# Editing a minibinder against a Nocardia recombinase protein

A tryptophan sits on a loop just beyond a valine-rich strand, with a leucine-bearing helix nearby. This is the site on our target, a resolvase/invertase-type recombinase catalytic domain-containing protein from Nocardia.

The target sequence, which may be a single domain: MDKTPAISYLRTDLCGVRQRWDEIRMRSLAKRLGYNLRKTITFSALSDDRISRLLDQIEREQAEAVFVPHLDHLEGEHNRVIAVADVVVDVDEVYVRWSPIGAVLDDPEQVDG

The starting minibinder, 66 residues long: SREEQYRRNKEFFLEVLPLYQARGIRVYVGGLQLRDEADFDRIAENPAMLANVLRVMRRHEPPLAQ

Predicted structure:
């Protein structure tokens, strides 16, 4: 069964002792929503250019969704991520991508009626 | 027709949105939380936003309907 590719993103310094639990919850949430969670990306407070590097990984993995424990992990830059991927937050929030996918407006399901 | 497609898309939206709500899942697009029929009409004014919402709902509907 083919499932939509996704990645998870965690700031280890924000997770603290809960990191393993947060990773388990992200995997469970991705499975519940029908995603193939391809990789978990972790950065610490010492990592540079964290959001830019996340955006590169979204492109490399062809991820359609990014799972995070909380929006704080995206450091207030969440709109940059939502521009290119759906963001799913472990407080039961889904932020749908607002920018066009590189597809035409006549998506097959709407045409096939 | 465009009117028939608009109506079918709206019906699908209203069928799936309660599945999210039953689980306490809030859905946002472009800073707007999707809560009811009026929100569909609002996002439909932006075809790209509507397309993205419908894509996500189609993806989530099967696991949420179980």
């Amino acid at each position: 069964m083919d499932k939509t590719p996704a990645i998870s993103y965690l700031r280890t310094d924000l997770c603290g002792v809960r990191q393993r639990w947060d990773e388990i919850r992200m995997r469970s949430l991705a499975k519940r929503l029908g995603y193939n969670l391809r990789k978990t990306i972790t950065f610490s407070a010492l990592s540079d250019d964290r959001i830019s590097r996340l955006l590169d990984q979204i492109e490399r993995e062809q991820a359609e969704a990014v799972f995070v424990p909380h929006l704080d992990h995206l450091e207030g830059e969440h709109n940059r991520v939502i521009a290119v991927a759906d963001v799913v937050v472990d407080v039961d929030e889904v932020y749908v991508r607002w920018s066009p996918i590189g597809a035409v407006l006549d998506d097959p399901e709407q045409v096939d009626g | 027709s465009r009117e028939e497609q608009y109506r079918r898309n709206k019906e699908f939206f209203l069928e799936v949105l309660p599945l999210y709500q039953a689980r306490g899942i809030r859905v946002y697009v472009g800073g707007l939380q999707l809560r009811d029929e009026a929100d569909f009409d609002r996002i439909a004014e932006n075809p790209a936003m509507l397309a993205n919402v419908l894509r996500v709902m189609r993806r989530h509907e099967p696991p949420l309907a179980q």

Every structure here, and every call of tighter, weaker or unchanged binding, comes from computation rather than measurement.

At the start, the binder's Arg26 and Tyr28 pair their backbone with the target strand, hydrogen bonding to Asp92, Val94 and Val96. The binder's third helix lies alongside, its contacts running from target Pro100 to target Leu33. All edits are to the binder, and each variant is compared with the current lead, initially this starting design.

## Leucine in place of Tyr28

With leucine here, the design is predicted to bind worse. Tyr28 lays its ring against target Glu93 and Tyr95, while the variant has no reliable bound model. Leucine could make the same backbone hydrogen bonds, so the loss of the ring is the likelier cause.

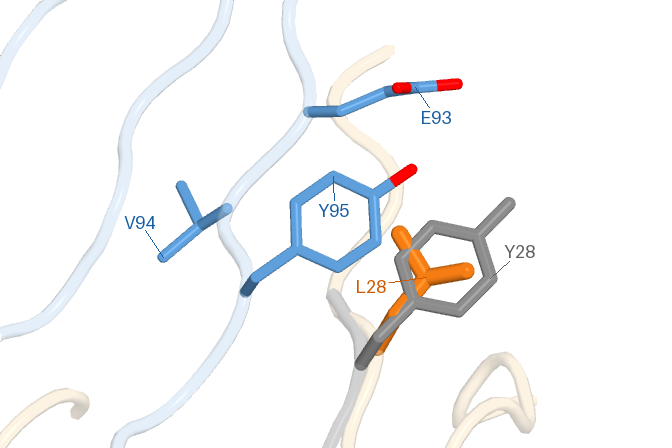
Leucine in place of Tyr28 near target Glu93, Val94 and Tyr95, with the old side chain gray, the new one orange and target residues blue. These views use one predicted model apiece and draw its polar contacts as dashes; the discussion ignores those that don't recur across predictions.

## Alanine in place of Glu45

The alanine variant is predicted to bind better and becomes the current lead. Neither side chain at this position in the second helix keeps a contact with the target. Binder Pro63 newly touches target Arg32, but that distant change does not clearly explain the gain.

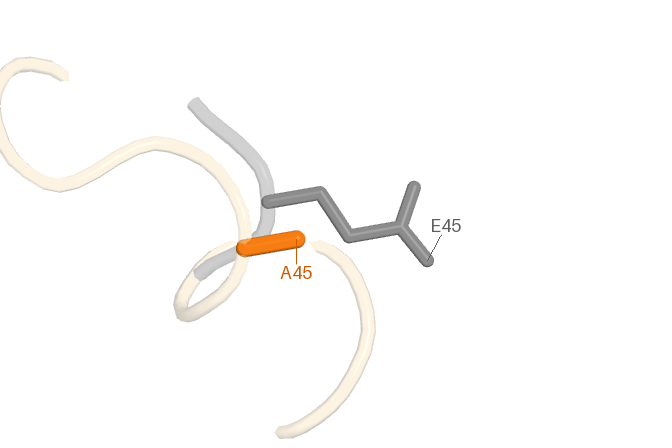
Alanine in place of Glu45, with no target residue close enough to draw.

## Glutamate in place of Tyr28, alanine in place of Arg55

This pair is predicted to bind far more weakly. It removes both the tyrosine ring on the strand and Arg55's salt bridges to target Glu64 and Asp86, and the binder can no longer be placed with confidence. Either loss could be responsible.

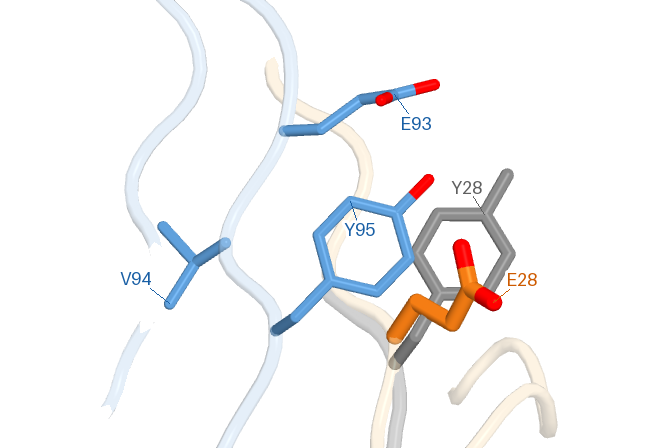
Glutamate in place of Tyr28, overlaid on the earlier pose beside target Glu93, Val94 and Tyr95.

## Serine in place of Ile25, tyrosine in place of Arg26, tryptophan in place of Gly30, tyrosine in place of Arg59

Predicted binding is much worse with these four edits. Ile25 and Gly30 only graze the target, but Arg26 and Arg59 form salt bridges with target Glu93 and Glu64, respectively. Removing both charges may be costly, though the variant yields no dependable complex in which to check.

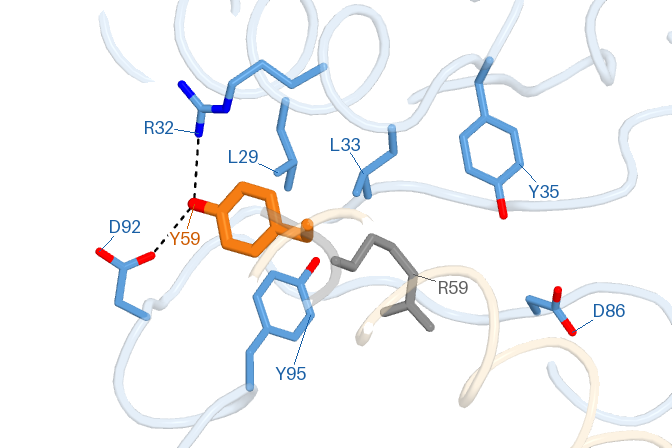
Tyrosine in place of Arg59, with target residues including Leu33, Tyr35 and Asp86.

## Leucine in place of Ile25

The leucine variant is predicted to bind more weakly, and its placement becomes uncertain. Ile25, in the loop leading into the binder's strand, only brushes target Val91 through Val94, so its contacts leave the result unexplained.

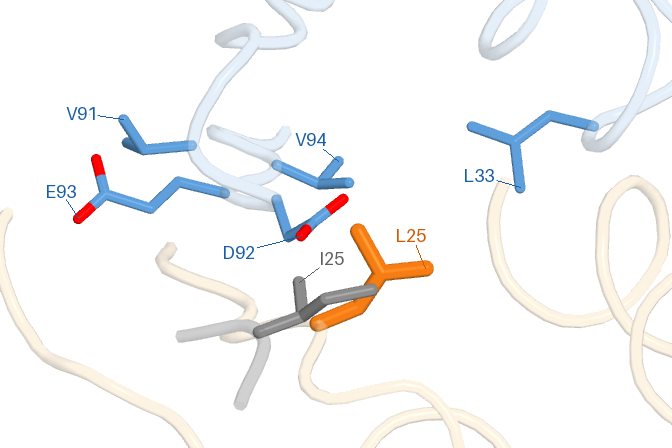
Leucine in place of Ile25, near target Leu33 and Val91 through Val94.

## Valine in place of Ile43, glutamine in place of Asn52, phenylalanine in place of Pro63, arginine in place of Ala65

This variant is predicted to bind far more tightly, and all four edits pass into the current lead. Asn52 hydrogen bonds to the backbone of target Arg97 and Ser99; Gln52 instead rests against target Trp98, the loop tryptophan. Binder Asn46 and Ala48 also gather on that ring, with Ala48 leaving target Pro100.

At the other end of the third helix, Phe63 keeps proline's contacts with target Arg32 and Leu33 and adds Gly34. Positions 43 and 65 have no lasting target contact before or after. Better packing at both ends of the helix is a plausible reading, but no single edit can take the credit.

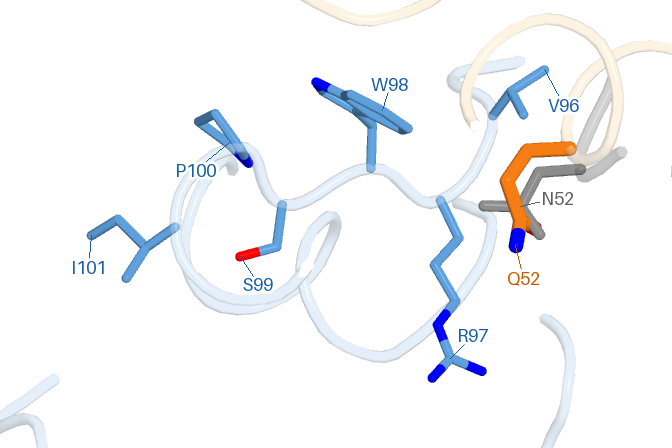
Glutamine in place of Asn52, beside target Val96 through Ile101, including Trp98.

## Isoleucine in place of Arg59, tryptophan in place of His60

Together these edits give a design predicted to bind better, which takes over as the current lead. Ile59 stays against target Tyr35 but gives up arginine's hydrogen bond to target Thr4. Trp60 keeps histidine's contacts with target Leu33 and Val94, loses its hydrogen bond and packing with Tyr35, and reaches Val88.

Binder Tyr20 and Val27 also settle onto target Val94, and binder Phe63 meets target Leu29. This largely nonpolar patch seems to reward burial more than those hydrogen bonds.

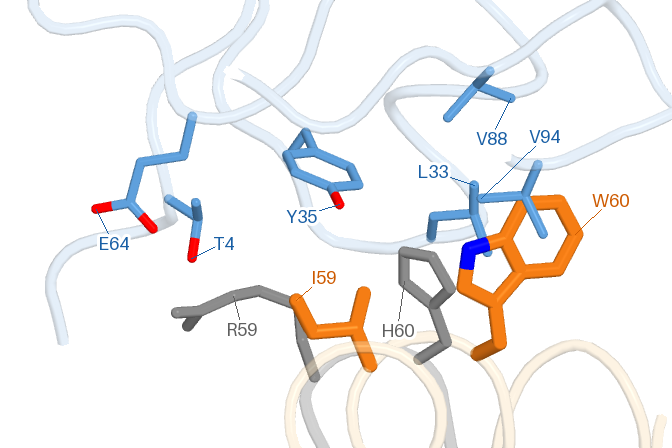
Tryptophan in place of His60 and isoleucine in place of Arg59, with target Thr4, Leu33, Tyr35, Glu64, Val88 and Val94.

## Methionine in place of both Arg26 and Phe63

The double methionine variant is predicted to bind far worse. Met26 preserves the strand pairing and still touches target Glu93, but cannot form the salt bridge. Met63 holds target Arg32 and Leu33 while losing Leu29, and binder Tyr20 leaves target Val94. The missing charge, the missing ring or both could account for the drop.

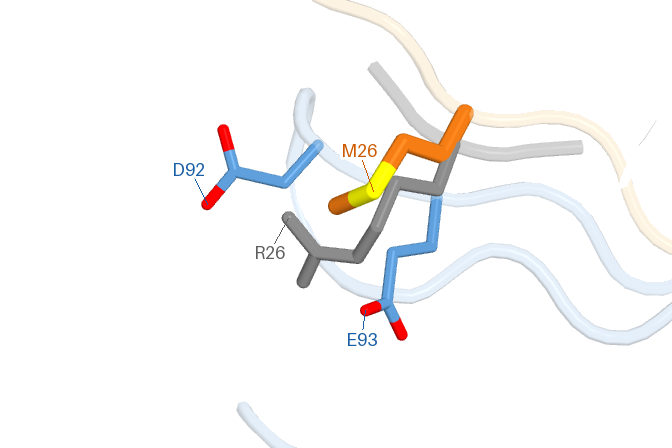
Methionine in place of Arg26, beside target Asp92 and Glu93.

## Histidine in place of Trp60

With histidine restored, the design is predicted to bind much more weakly. The hydrogen bond to target Tyr35 returns, but contact with target Val88 goes. The binder also shifts, taking its Tyr20 off target Val94 and its Gln52 off target Trp98.

This single edit isolates the value of Trp60. Its larger ring probably fills the nonpolar patch and helps seat the whole binder.

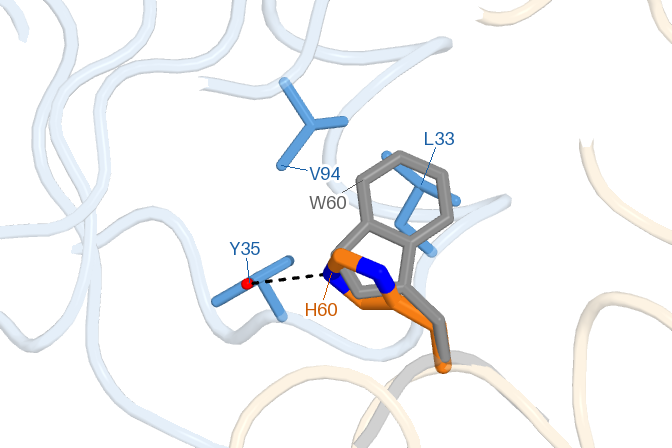
Histidine in place of Trp60 near target Leu33, Tyr35 and Val94, with the old binder overlaid on the new pose.

## Leucine in place of Ala48, glutamine in place of Met49, methionine in place of Gln52, phenylalanine in place of Arg55

This combination is predicted to bind far worse, and no trustworthy bound arrangement emerges. In the current lead, Ala48, Met49 and Gln52 all touch target Trp98, while Arg55 pairs with target Asp86. The edits may disturb the fit around the ring, and they remove that charge pair, but the effects cannot be separated.

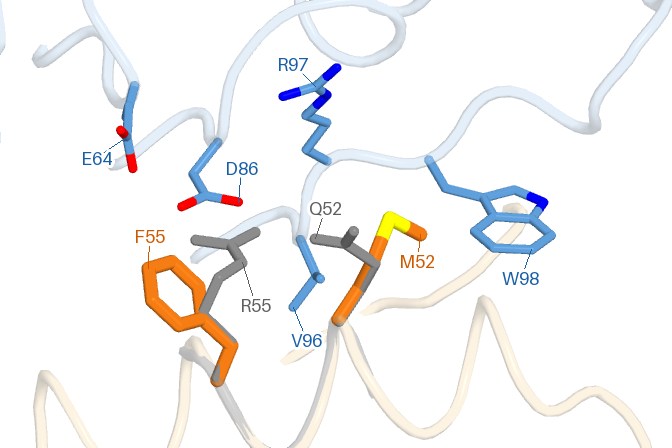
Methionine in place of Gln52 and phenylalanine in place of Arg55, overlaid on the earlier pose with target Glu64, Asp86 and Val96 through Trp98.

## Glutamate in place of Tyr28, threonine in place of Val56

Much weaker binding is predicted for this pair. In a shifted pose, Glu28 gains a salt bridge to target Arg97 and hydrogen bonds to target Tyr95, but lacks tyrosine's backbone bonds to target Val94 and Val96. Val56 sits against target Val96, whereas the more polar threonine only skims it. The new polar contacts apparently cannot make up for the original pairing and packing.

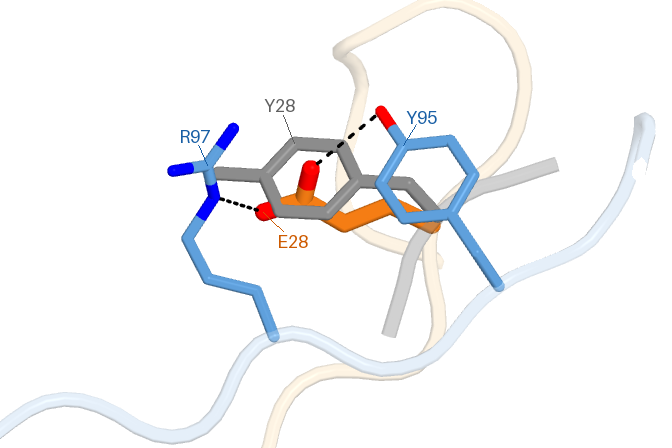
Glutamate in place of Tyr28 near target Tyr95 and Arg97, with the old binder overlaid on the new pose.

## Asparagine in place of Gln52, arginine in place of Ile59, histidine in place of Trp60, proline in place of Phe63

Returned to its starting residues at these positions, the design is predicted to bind far more weakly. Hydrogen bonds to target Thr4, Tyr35, Arg97 and Ser99 reappear, as do salt bridges to target Glu64. However, binder positions 52, 60 and 63 lose target Trp98, Val88 and Leu29, respectively, which suggests that packing is worth more along this face of the helix.

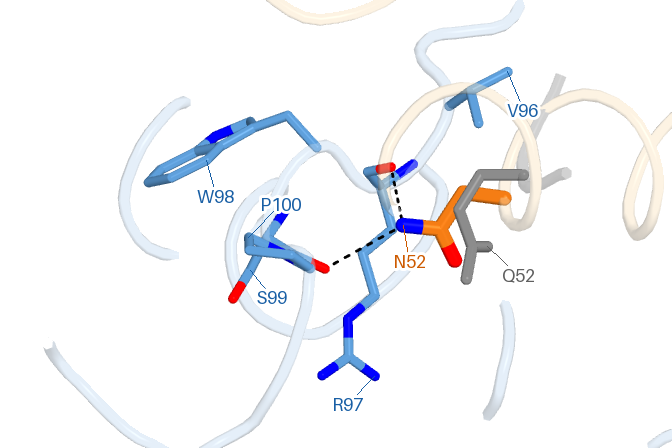
Asparagine in place of Gln52, beside target Val96 through Pro100.

## Arginine in place of Ala48

The arginine variant is predicted to bind about as well as the current lead and is not carried forward. Arg48 touches target Trp98, as alanine does, and adds a hydrogen bond to the backbone of target Ser99. There is room for a long side chain, but the new bond may only repay the cost of displacing water.

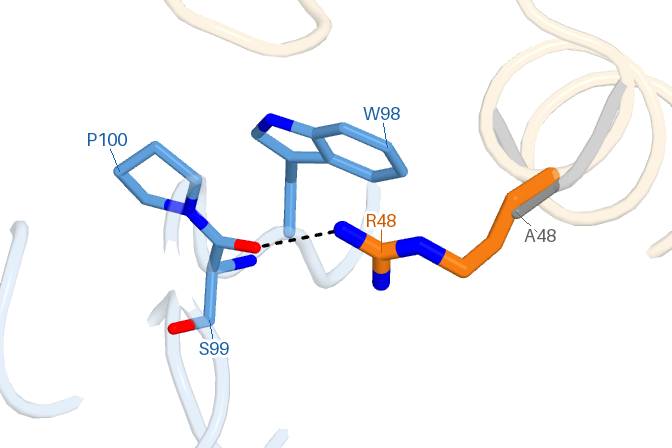
Arginine in place of Ala48, near target Trp98, Ser99 and Pro100.

## Glutamine in place of Asn46

Lengthen this side chain by one methylene, and the design is predicted to bind much worse. Asn46 leans on target Trp98 from a binder loop, while the glutamine variant has no well-defined position on the target. Since both carry an amide, reach or local loop geometry is the likely issue.

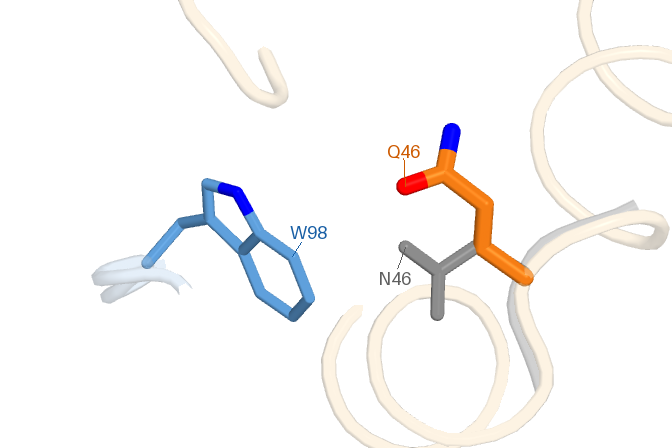
Glutamine in place of Asn46, overlaid on the earlier pose beside target Trp98.

## Asparagine in place of Gln52, arginine in place of Ile59, histidine in place of Trp60, tyrosine in place of Phe63

This set is predicted to bind far worse. Asn52 trades target Trp98 for a hydrogen bond to the backbone of target Arg97, and Arg59 forms salt bridges with target Glu64 and Asp86. His60 misses target Val88, and Tyr63 touches target Arg32, Leu33 and Gly34 but not Leu29. An aromatic ring at position 63 is thus not enough in this company, though tyrosine's own effect is unknown.

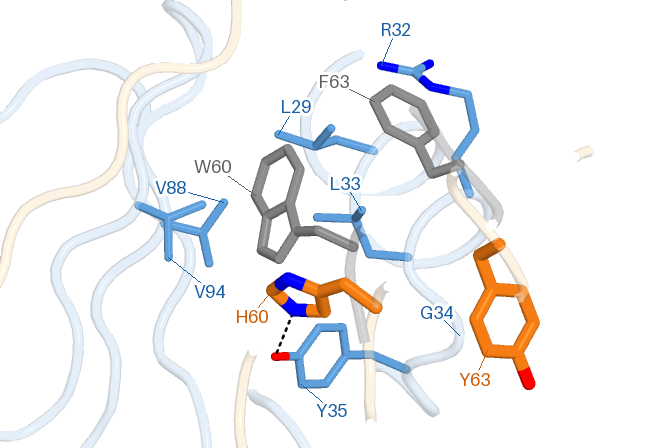
Histidine in place of Trp60 and tyrosine in place of Phe63, with target Leu29, Arg32 through Tyr35, Val88 and Val94.

## Arginine in place of Tyr6, isoleucine in place of Val27, arginine in place of Ile59, histidine in place of Trp60

The prediction for this variant is much weaker binding. Position 6, in the first helix, holds no steady target contact either way, and Ile27 adds target Val96 to valine's contact with Val94. Arg59 and His60 regain their polar partners, but position 60 loses target Val88, Tyr20 loses target Val94 and Phe63 loses target Leu29. Removing Trp60 could explain much of this, given its effect alone.

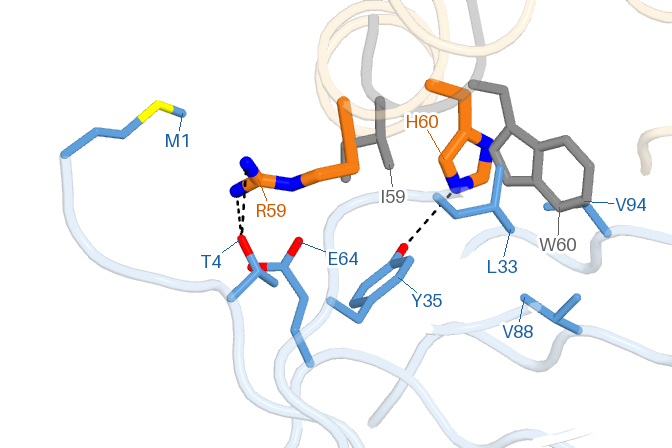
Histidine in place of Trp60 and arginine in place of Ile59, with target residues including Thr4, Leu33, Tyr35, Glu64, Val88 and Val94.

## The final design and what the target wants

The best design has valine in place of Ile43, alanine in place of Glu45, glutamine in place of Asn52, isoleucine in place of Arg59, tryptophan in place of His60, phenylalanine in place of Pro63 and arginine in place of Ala65. It is predicted to bind far more tightly than the start, with a confidently modelled interface.

Its sequence: SREEQYRRNKEFFLEVLPLYQARGIRVYVGGLQLRDEADFDRVAANPAMLAQVLRVMRIWEPFLRQ

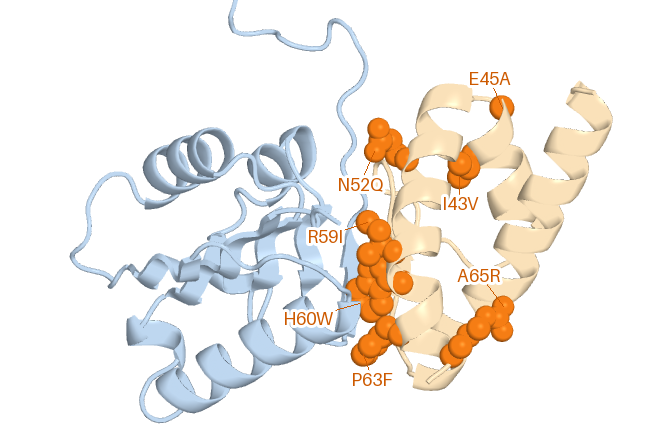
The final complex, with the target pale blue, the binder pale orange and side chains that differ from the start as orange spheres.

The predictions favor a binder strand paired with target Asp92, Val94 and Val96, with tyrosine at position 28 and isoleucine at 25. They also favor nonpolar bulk on the third helix, facing target Leu29, Leu33, Val88 and Val94. Binder Trp60 has the clearest support there; Val56, Ile59 and Phe63 are tested only alongside other edits.

Around target Trp98, the preferred arrangement is close packing by binder Asn46, Ala48, Met49 and Gln52, with the short amide kept at 46 and room for arginine at 48. Binder Arg26 and Arg55 supply positive charge opposite target Glu93 and Asp86 and look worth keeping, though neither is tested alone.

For predicted binding, avoid disturbing the strand pairing, lengthening Asn46, or trading the helix's packing for extra hydrogen bonds and salt bridges.